Changing a nanobody against a MerR family regulator

The target is a MerR family transcriptional regulator from Brevibacterium.

Target sequence: MKIGDAAAQLGTAAHVLRHWEDEGVVVPDRTASGHRDYSTEHLSRCRIVLSCQSVGMSLAEIRAILHRGEAGRTEVIAARLSAIRAQRTSLDSAEKFLLHVRSCRHDLMTRCPECSEYAG

Starting nanobody, numbered sequentially along the chain: QVQLVESGGGLVQAGGSLRLSCAASGLTSSIIVMGWFRQAPGKEREFVAAIYRSGKTYYADSVKGRFTISRDNSKNTQYLQMNSLKPEDTAVYYCAADLREILSGNGGYAYWGQGTQVTVSS

Predicted starting complex, target first:
């Protein structure tokens, strides 16, 4: 699959895929004429990159995850898992707050004990 | 939020040069990529050039060797130096920026300028 078709299928731009190649994150094959050729495996790796970026990972962190021999990979994974757990806790608190607000009878949310507790 | 303001467009004869500027304001320290797009009358908007925070640059094939994207010593302004201009370079040029290395959707950038007209006469 050519880079233009790969970018379209992934919902991104060709220059983004060239950037990922330059950073060593996803390196496509080359045809005999020198054009980039994205395999099904390359596209799967690209989708992993998109998923990792959606949770705030940098390309450097993603490269470390995608390459098993990368130095510091275990530390990168552990740090990202810790950040994800903190994010989940924050989102769970926000959900609890909004569920309360939907049924809250107070006109002034700052005077509601549960609303004030959420705010800290 | 990021606001982008282009300047430097105008009328120039074929073979001439123009330098476009894009001043960014707001959450500018979060900008990962900046770019230029152009749209000629009756055509779809097309990619021209991009510069990443790392300094890495990318160009459309139609402008390689003629256009140079750069950032000045002020970290809030990017430039597009356009040399050897041709009539087919006539378009409205848009500055764009994104806070991610992922660009969603076709055209993909989250923030856009208003555009500046470049007209290249034969």
């Amino acid at each position: 699959m050519k880079i233009g078709d790969a970018a379209a299928q992934l919902g991104t731009a060709a220059h983004v895929l060239r950037h990922w190649e330059d950073e060593g994150v996803v390196v496509p094959d080359r045809t005999a004429s020198g054009h980039r050729d994205y395999s099904t495996e390359h596209l799967s790796r690209c989708r992993i990159v998109l998923s990792c970026q959606s949770v705030g990972m940098s390309l450097a962190e993603i490269r470390a995850i995608l390459h098993r021999g990368e130095a510091g990979r275990t530390e990168v994974i552990a740090a990202r898992l810790s950040a994800i757990r903190a994010q989940r806790t924050s989102l769970d608190s926000a959900e609890k707050f909004l569920l309360h607000v939907r049924s809250c009878r107070h006109d002034l949310m700052t005077r509601c004990p549960e609303c004030s507790e959420y705010a800290g | 939020q990021v606001q982008l303001v282009e300047s430097g467009g105008g009328l120039v004869q074929a073979g001439g040069s123009l330098r476009l500027s894009c001043a960014a304001s707001g959450l500018t320290s979060s900008i990962i990529v900046m770019g230029w797009f152009r749209q000629a009358p009756g055509k779809e908007r097309e990619f021209v050039a991009a510069i990443y925070r790392s300094g890495k640059t990318y160009y459309a094939d139609s402008v390689k060797g003629r256009f140079t994207i750069s950032r000045d010593n002020s970290k809030n302004t990017q430039y597009l130096q356009m040399n050897s201009l041709k009539p087919e370079d006539t378009a409205v040029y848009y500055c764009a920026a994104d806070l991610r290395e992922i660009l969603s959707g076709n055209g993909g950038y989250a923030y856009w300028g208003q555009g500046t007209q470049v007209t290249v006469s034969s």

Nothing here was measured; all structures and outcomes are computed predictions.

1. Is the nanobody mutant Y52A + S54N a predicted gain or loss for binding? Seemingly a loss. In CDR2, an aromatic ring shrinks to a methyl group and a serine becomes an amide. Neither the start nor the mutant is placed reliably on the target, so contacts cannot explain the result. The start remains the running best.

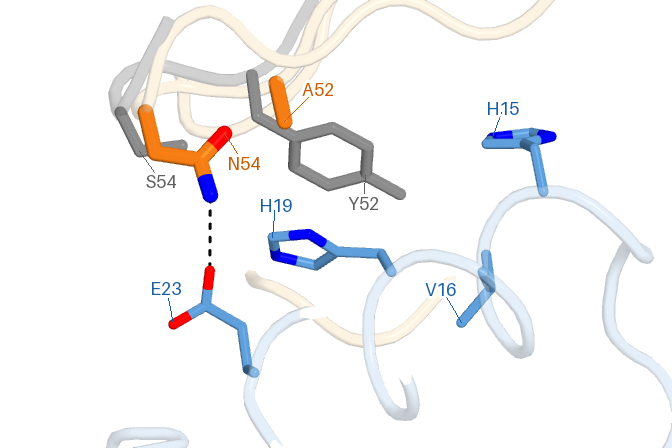
Y52A + S54N near target H15, V16, H19 and E23, with old side chains gray, new ones orange and target residues blue. Here and below, any dashes link polar atoms that lie close in one sampled model; some don't hold up in repeat predictions, and the text doesn't count them.

2. Does A50V + Y52L + L103Y + S104D tighten or loosen the modelled complex? It loosens it. CDR2 takes two branched aliphatic side chains, while CDR3 gains a ring and a negative charge. The binding geometry is still uncertain, and no single change can be blamed.

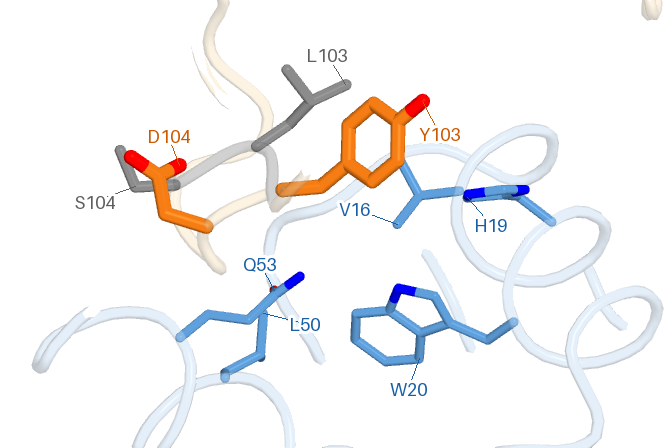
L103Y + S104D near target V16, H19, W20, L50 and Q53, with the binders superposed.

3. What is the predicted binding outcome of Y52I + S104R + G105D + Y109F? Impaired binding. CDR2 again loses its ring at 52, and CDR3 acquires adjacent opposite charges and sheds a hydroxyl. Every mutant so far replaces binder Y52, which hints that it is useful, though no dependable contacts show why.

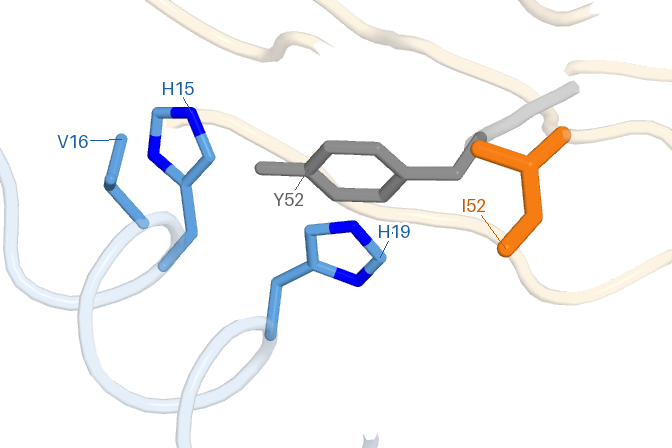
Y52I near target H15, V16 and H19.

4. Is tighter or looser binding expected after S54E + Y58F + Y59R + E101L? Looser. CDR2 gains an acid and a base and loses two tyrosine hydroxyls, while a CDR3 acid turns hydrophobic. With no settled placement on the target, the cause stays open.

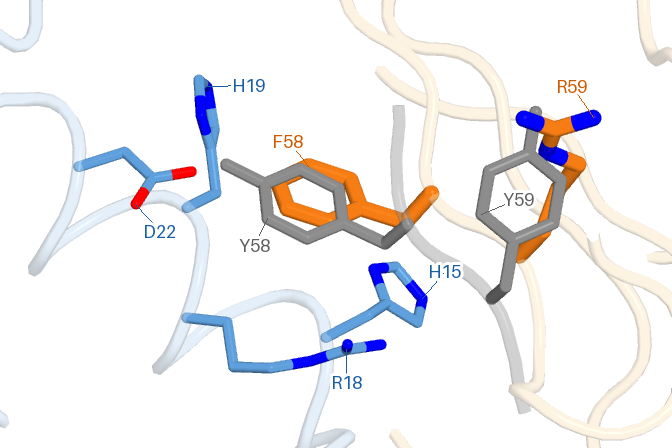
Y58F + Y59R near target H15, R18, H19 and D22.

5. In which direction does K56N + Y58G shift predicted affinity? Downward. CDR2 gives up a positive charge and a large ring, and glycine may make the backbone floppier, but there are no trustworthy contacts to check this against. The start is still the running best.

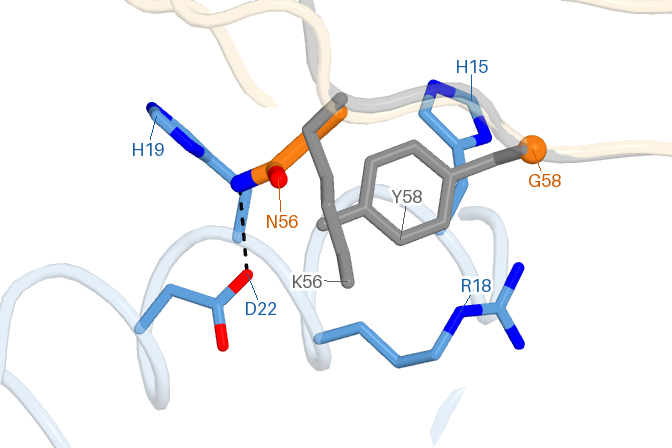
K56N + Y58G near target H15, R18, H19 and D22, in superposition.

6. Would you expect a gain or a loss for binding from S54D + N106D? A predicted gain. The nanobody now takes a definite position, with D54 in CDR2 hydrogen-bonding to target H19. A carboxylate is a good partner for histidine, which may offset the nearby like charge of target E23. D106 in CDR3 makes no lasting contact, but the two changes are not tested separately. Both enter the running best.

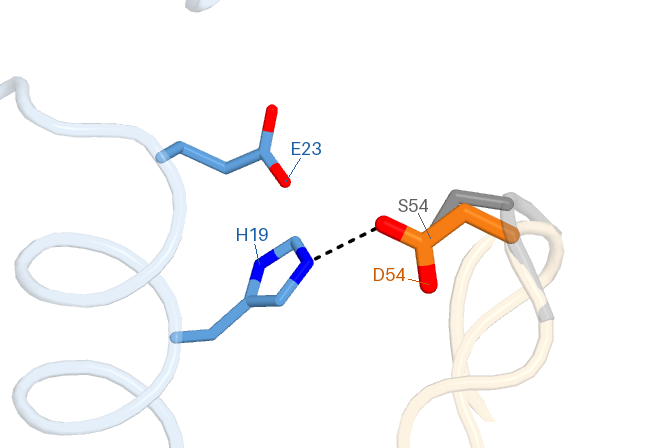
S54D beside target H19 and E23.

7. In the model, does Y58R + Y59K + G105K + G107S tighten or loosen the complex? It loosens it greatly. In the running best, Y58 lies against target H15, R18, H19 and D22 and hydrogen-bonds to D22, while the Y59 backbone bonds to target R18. In CDR3, G105 grazes target G11 and T12, and G107 has no regular partner. The mutant has no reliable placement, plausibly because the ring is gone and new positive charges approach target R18.

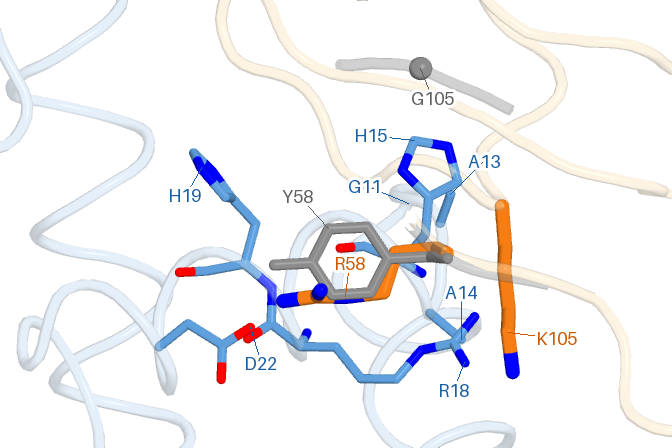
Y58R + G105K overlaid on the earlier complex, with target G11, A13, A14, H15, R18, H19 and D22.

8. How would you characterise predicted binding after Y52R + D106S? Severely impaired. Binder Y52 rests on target H15 and H19 and hydrogen-bonds to H15, and a flexible, charged arginine probably substitutes poorly against these rings. Binder D106 has no stable contact to lose, though an indirect role is possible. The mutant's own contacts cannot be assigned.

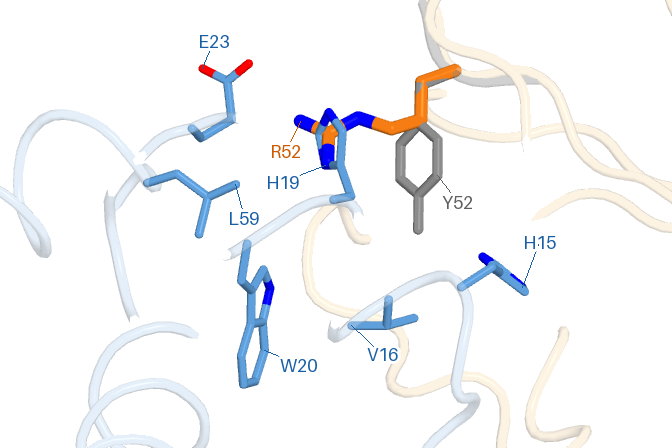
Y52R overlaid on the earlier complex, with target H15, V16, H19, W20, E23 and L59.

9. Tighter or looser in the model after A50M + D106P? Much looser, with no clear binding position. The small A50 in CDR2 sits against target H15, so methionine may crowd that histidine. Alternatively, proline at 106 may bend CDR3 out of shape, even though the aspartate it replaces makes no consistent contact.

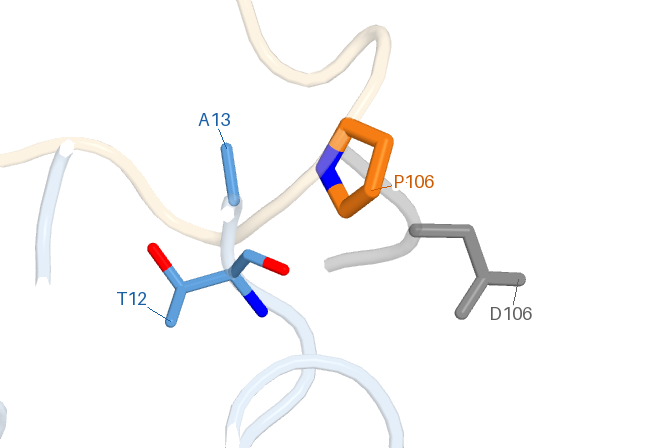
D106P overlaid on the earlier complex, with target T12 and A13.

10. Which way is affinity predicted to move with Y58D + Y59P? Sharply downward. Aspartate removes the broad ring contact of binder Y58 and would put an acid near target D22. Proline constrains the backbone and lacks an amide hydrogen, so it could disrupt the bond from binder position 59 to target R18. Both ideas rest on the old contacts, as the new arrangement is uncertain.

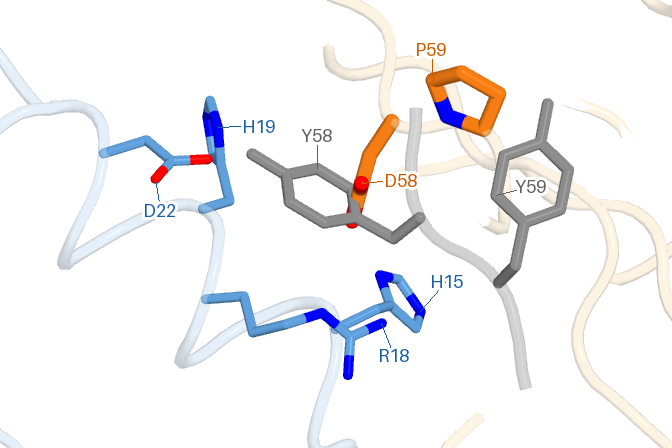
Y58D + Y59P near target H15, R18, H19 and D22.

11. Is K56D + Y58G + S104G + G105M a gain or a loss for computed binding? Seemingly a heavy loss. Binder K56 leans on target H19 and D22 and forms a salt bridge with E23, so aspartate would turn attraction into repulsion. The Y58 ring disappears too. Binder S104 and G105 only brush the target loop around G11, making the CDR2 changes likelier causes, although the mutant cannot be placed with confidence.

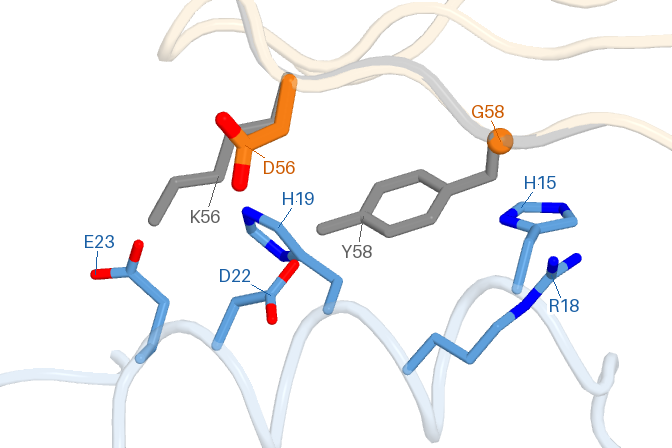
K56D + Y58G overlaid on the earlier complex, with target H15, R18, H19, D22 and E23.

12. Does Y58F + G107F tighten or loosen the predicted complex? It loosens it markedly, leaving no dependable geometry. Phenylalanine keeps the ring at binder position 58 but cannot hydrogen-bond to target D22. That may be the cause, but a bulky residue in place of the noncontacting G107 could also distort CDR3.

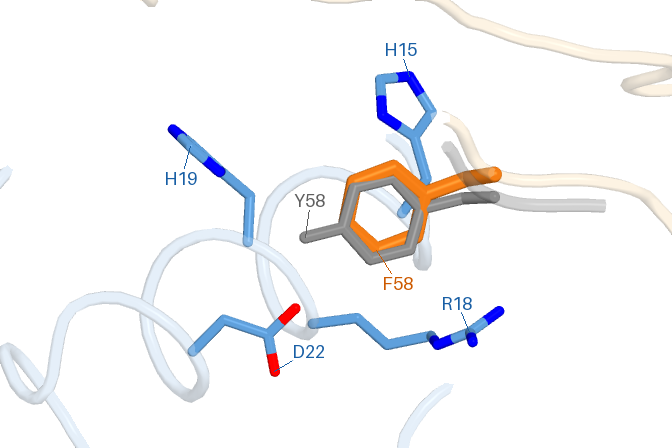
Y58F near target H15, R18, H19 and D22.

13. What binding outcome is computed for Y52F + Y58F? Strongly impaired binding. Only two hydroxyls are removed, from the tyrosines that hydrogen-bond to target H15 and D22, yet the nanobody loses its defined position. The rings alone appear insufficient: at least one hydroxyl matters, though this pair cannot say which.

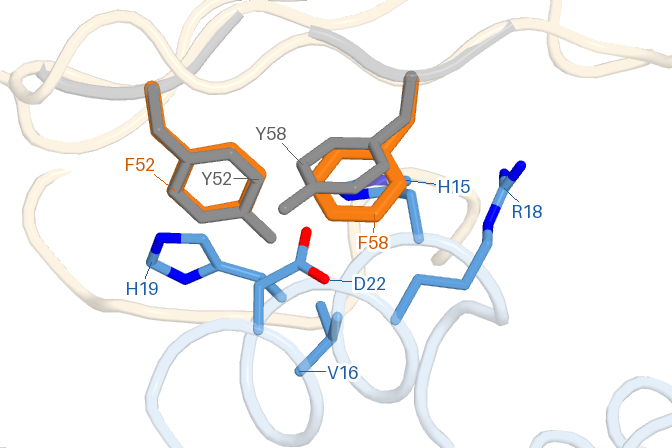
Y52F + Y58F overlaid on the earlier complex, with target H15, V16, R18, H19 and D22.

14. Should Y52S + E101P give tighter or looser binding? Far looser, by prediction. Serine keeps a hydroxyl but is probably too short to stand in for Y52 against target H15 and H19. In CDR3, E101 touches target L59, and proline could disturb both that contact and the loop. No reliable new contacts separate these possibilities.

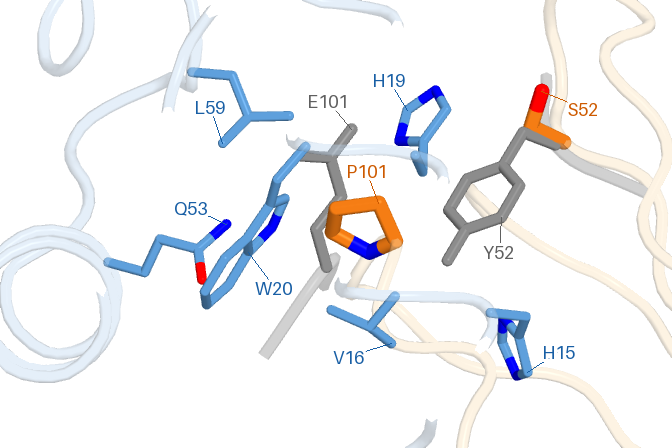
Y52S + E101P overlaid on the earlier complex, with target H15, V16, H19, W20, Q53 and L59.

15. Where does I102L + Y109N send predicted affinity? Downward. In CDR3, I102 nestles against target L50 and Q53, while Y109 both contacts and hydrogen-bonds to target H15. Leucine preserves size and hydrophobicity, whereas asparagine discards a ring, so Y109N is the more natural suspect. The mutant's placement is too uncertain to confirm this.

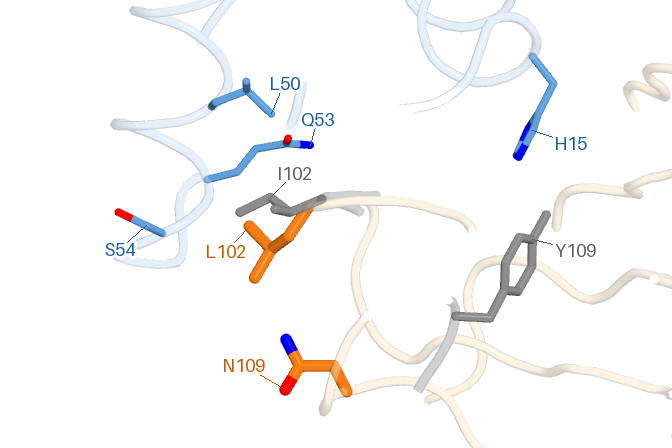
I102L + Y109N near target H15, L50, Q53 and S54.

16. Does E101Q + L103N count as a gain or a loss for modelled binding? Apparently a loss. Glutamine removes the charge from the binder residue touching target L59, and asparagine puts a polar amide where L103 meets target V16. Losing that hydrophobic match is a plausible cause, though the new contacts are unresolved. The running best still carries only S54D + N106D.

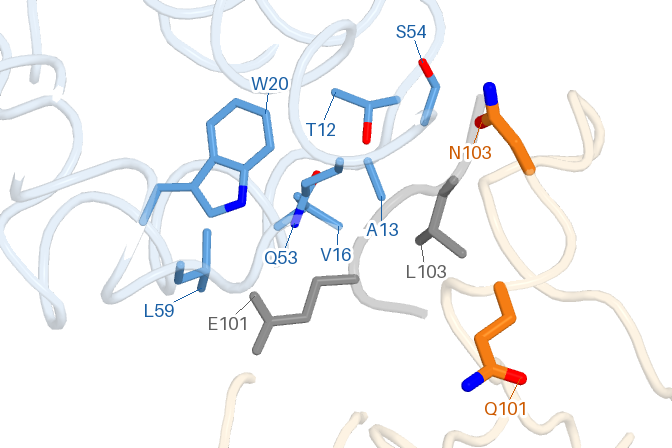
E101Q + L103N overlaid on the earlier complex, with target T12, A13, V16, W20, Q53, S54 and L59.

17. Is the modelled complex tightened or loosened by M34A + G107S? It is tightened. Neither position 34 in CDR1 nor 107 in CDR3 holds a steady target contact before or after, so their contacts do not explain the gain. An effect on loop shape is possible. G107S also appears in mutant 7, which suggests its companions were the trouble there. Both changes join the running best.

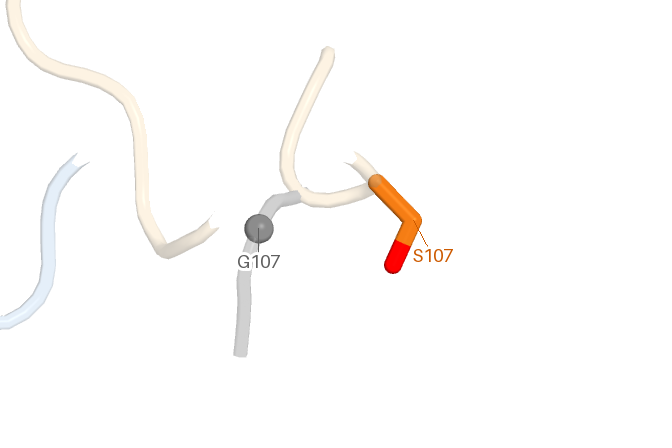
G107S with the binders superposed and no target residue near enough to draw.

18. In which direction is I32F + I102L + L103P + Y109F predicted to shift affinity? Strongly upward. In CDR1, F32 lightly touches target H19 and L59, where isoleucine had no lasting contact. Binder L102 keeps the contact with target Q53. P103 loses leucine's backbone hydrogen bond to target T12 but meets target L50 as well as V16, and F109 stays against target H15 without the tyrosine's hydrogen bond. Elsewhere, binder Y52 gains a bond to the target H15 backbone, and the binder S107 backbone bonds to that histidine, while Y52 and Y58 stop packing against it. Binder E101 gains contact with target S58 and loses a hydrogen bond to Q53. The interface seems to reseat, perhaps helped by a stiffer CDR3, but no single change can take the credit. All four are kept.

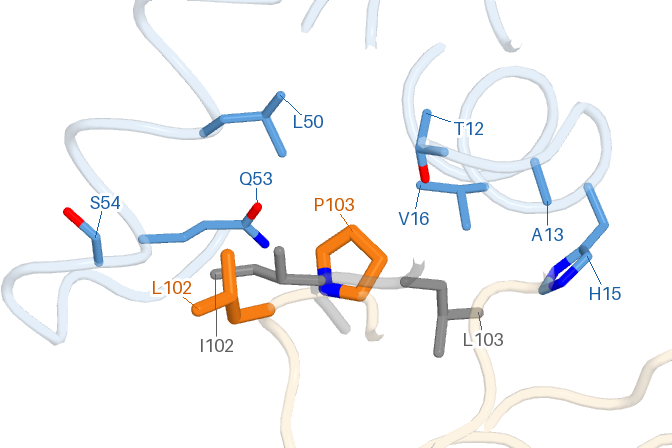
I102L + L103P near target T12, A13, H15, V16, L50, Q53 and S54.

The best design overall is mutant 18, carrying I32F + M34A + S54D + I102L + L103P + N106D + G107S + Y109F. It is predicted to bind far better than the start, with moderate confidence in its interface.

Final sequence: QVQLVESGGGLVQAGGSLRLSCAASGLTSSIFVAGWFRQAPGKEREFVAAIYRDGKTYYADSVKGRFTISRDNSKNTQYLQMNSLKPEDTAVYYCAADLRELPSGDSGFAYWGQGTQVTVSS

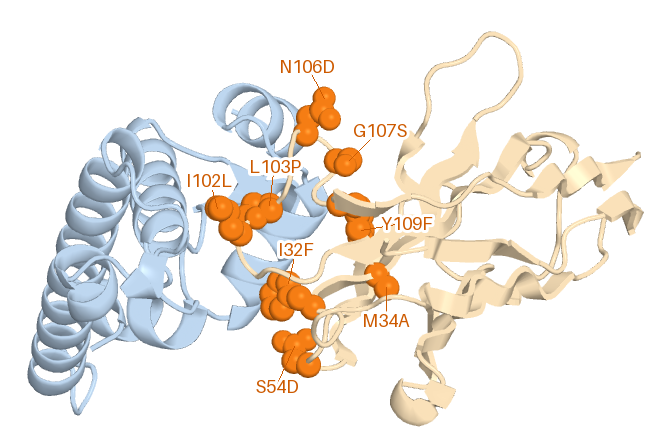
The whole final complex, with the target pale blue, the binder pale orange and side chains that differ from the start as orange spheres.

The predictions favor a binder whose CDR2 covers the target helix from H15 to E23. They favor tyrosines at binder positions 52 and 58, with rings against target H19 and hydrogen bonds to H15 and D22 respectively. Aspartate at 54 bonds to target H19, lysine at 56 pairs with target E23, and the backbone at 59 bonds to target R18. Target H15 is further enclosed by the binder's framework F47, small A50, aromatic F109 and S107 backbone.

In CDR3, the favored design has nonpolar side chains at 102 and 103, leucine against target Q53 and proline against target V16 and L50. Binder E101 lies against target S58, hydrogen-bonds to the target L59 backbone and reaches Q53 through its own backbone.

The predictions argue against replacing binder Y52 or Y58, even with phenylalanine, although position 109 can do without its hydroxyl. They also disfavor mutants with an acid at 56, more bulk at 50, proline at 59 or 101, or asparagine at 103 or 109. Every mutant combines several changes, so each of these preferences is an inference.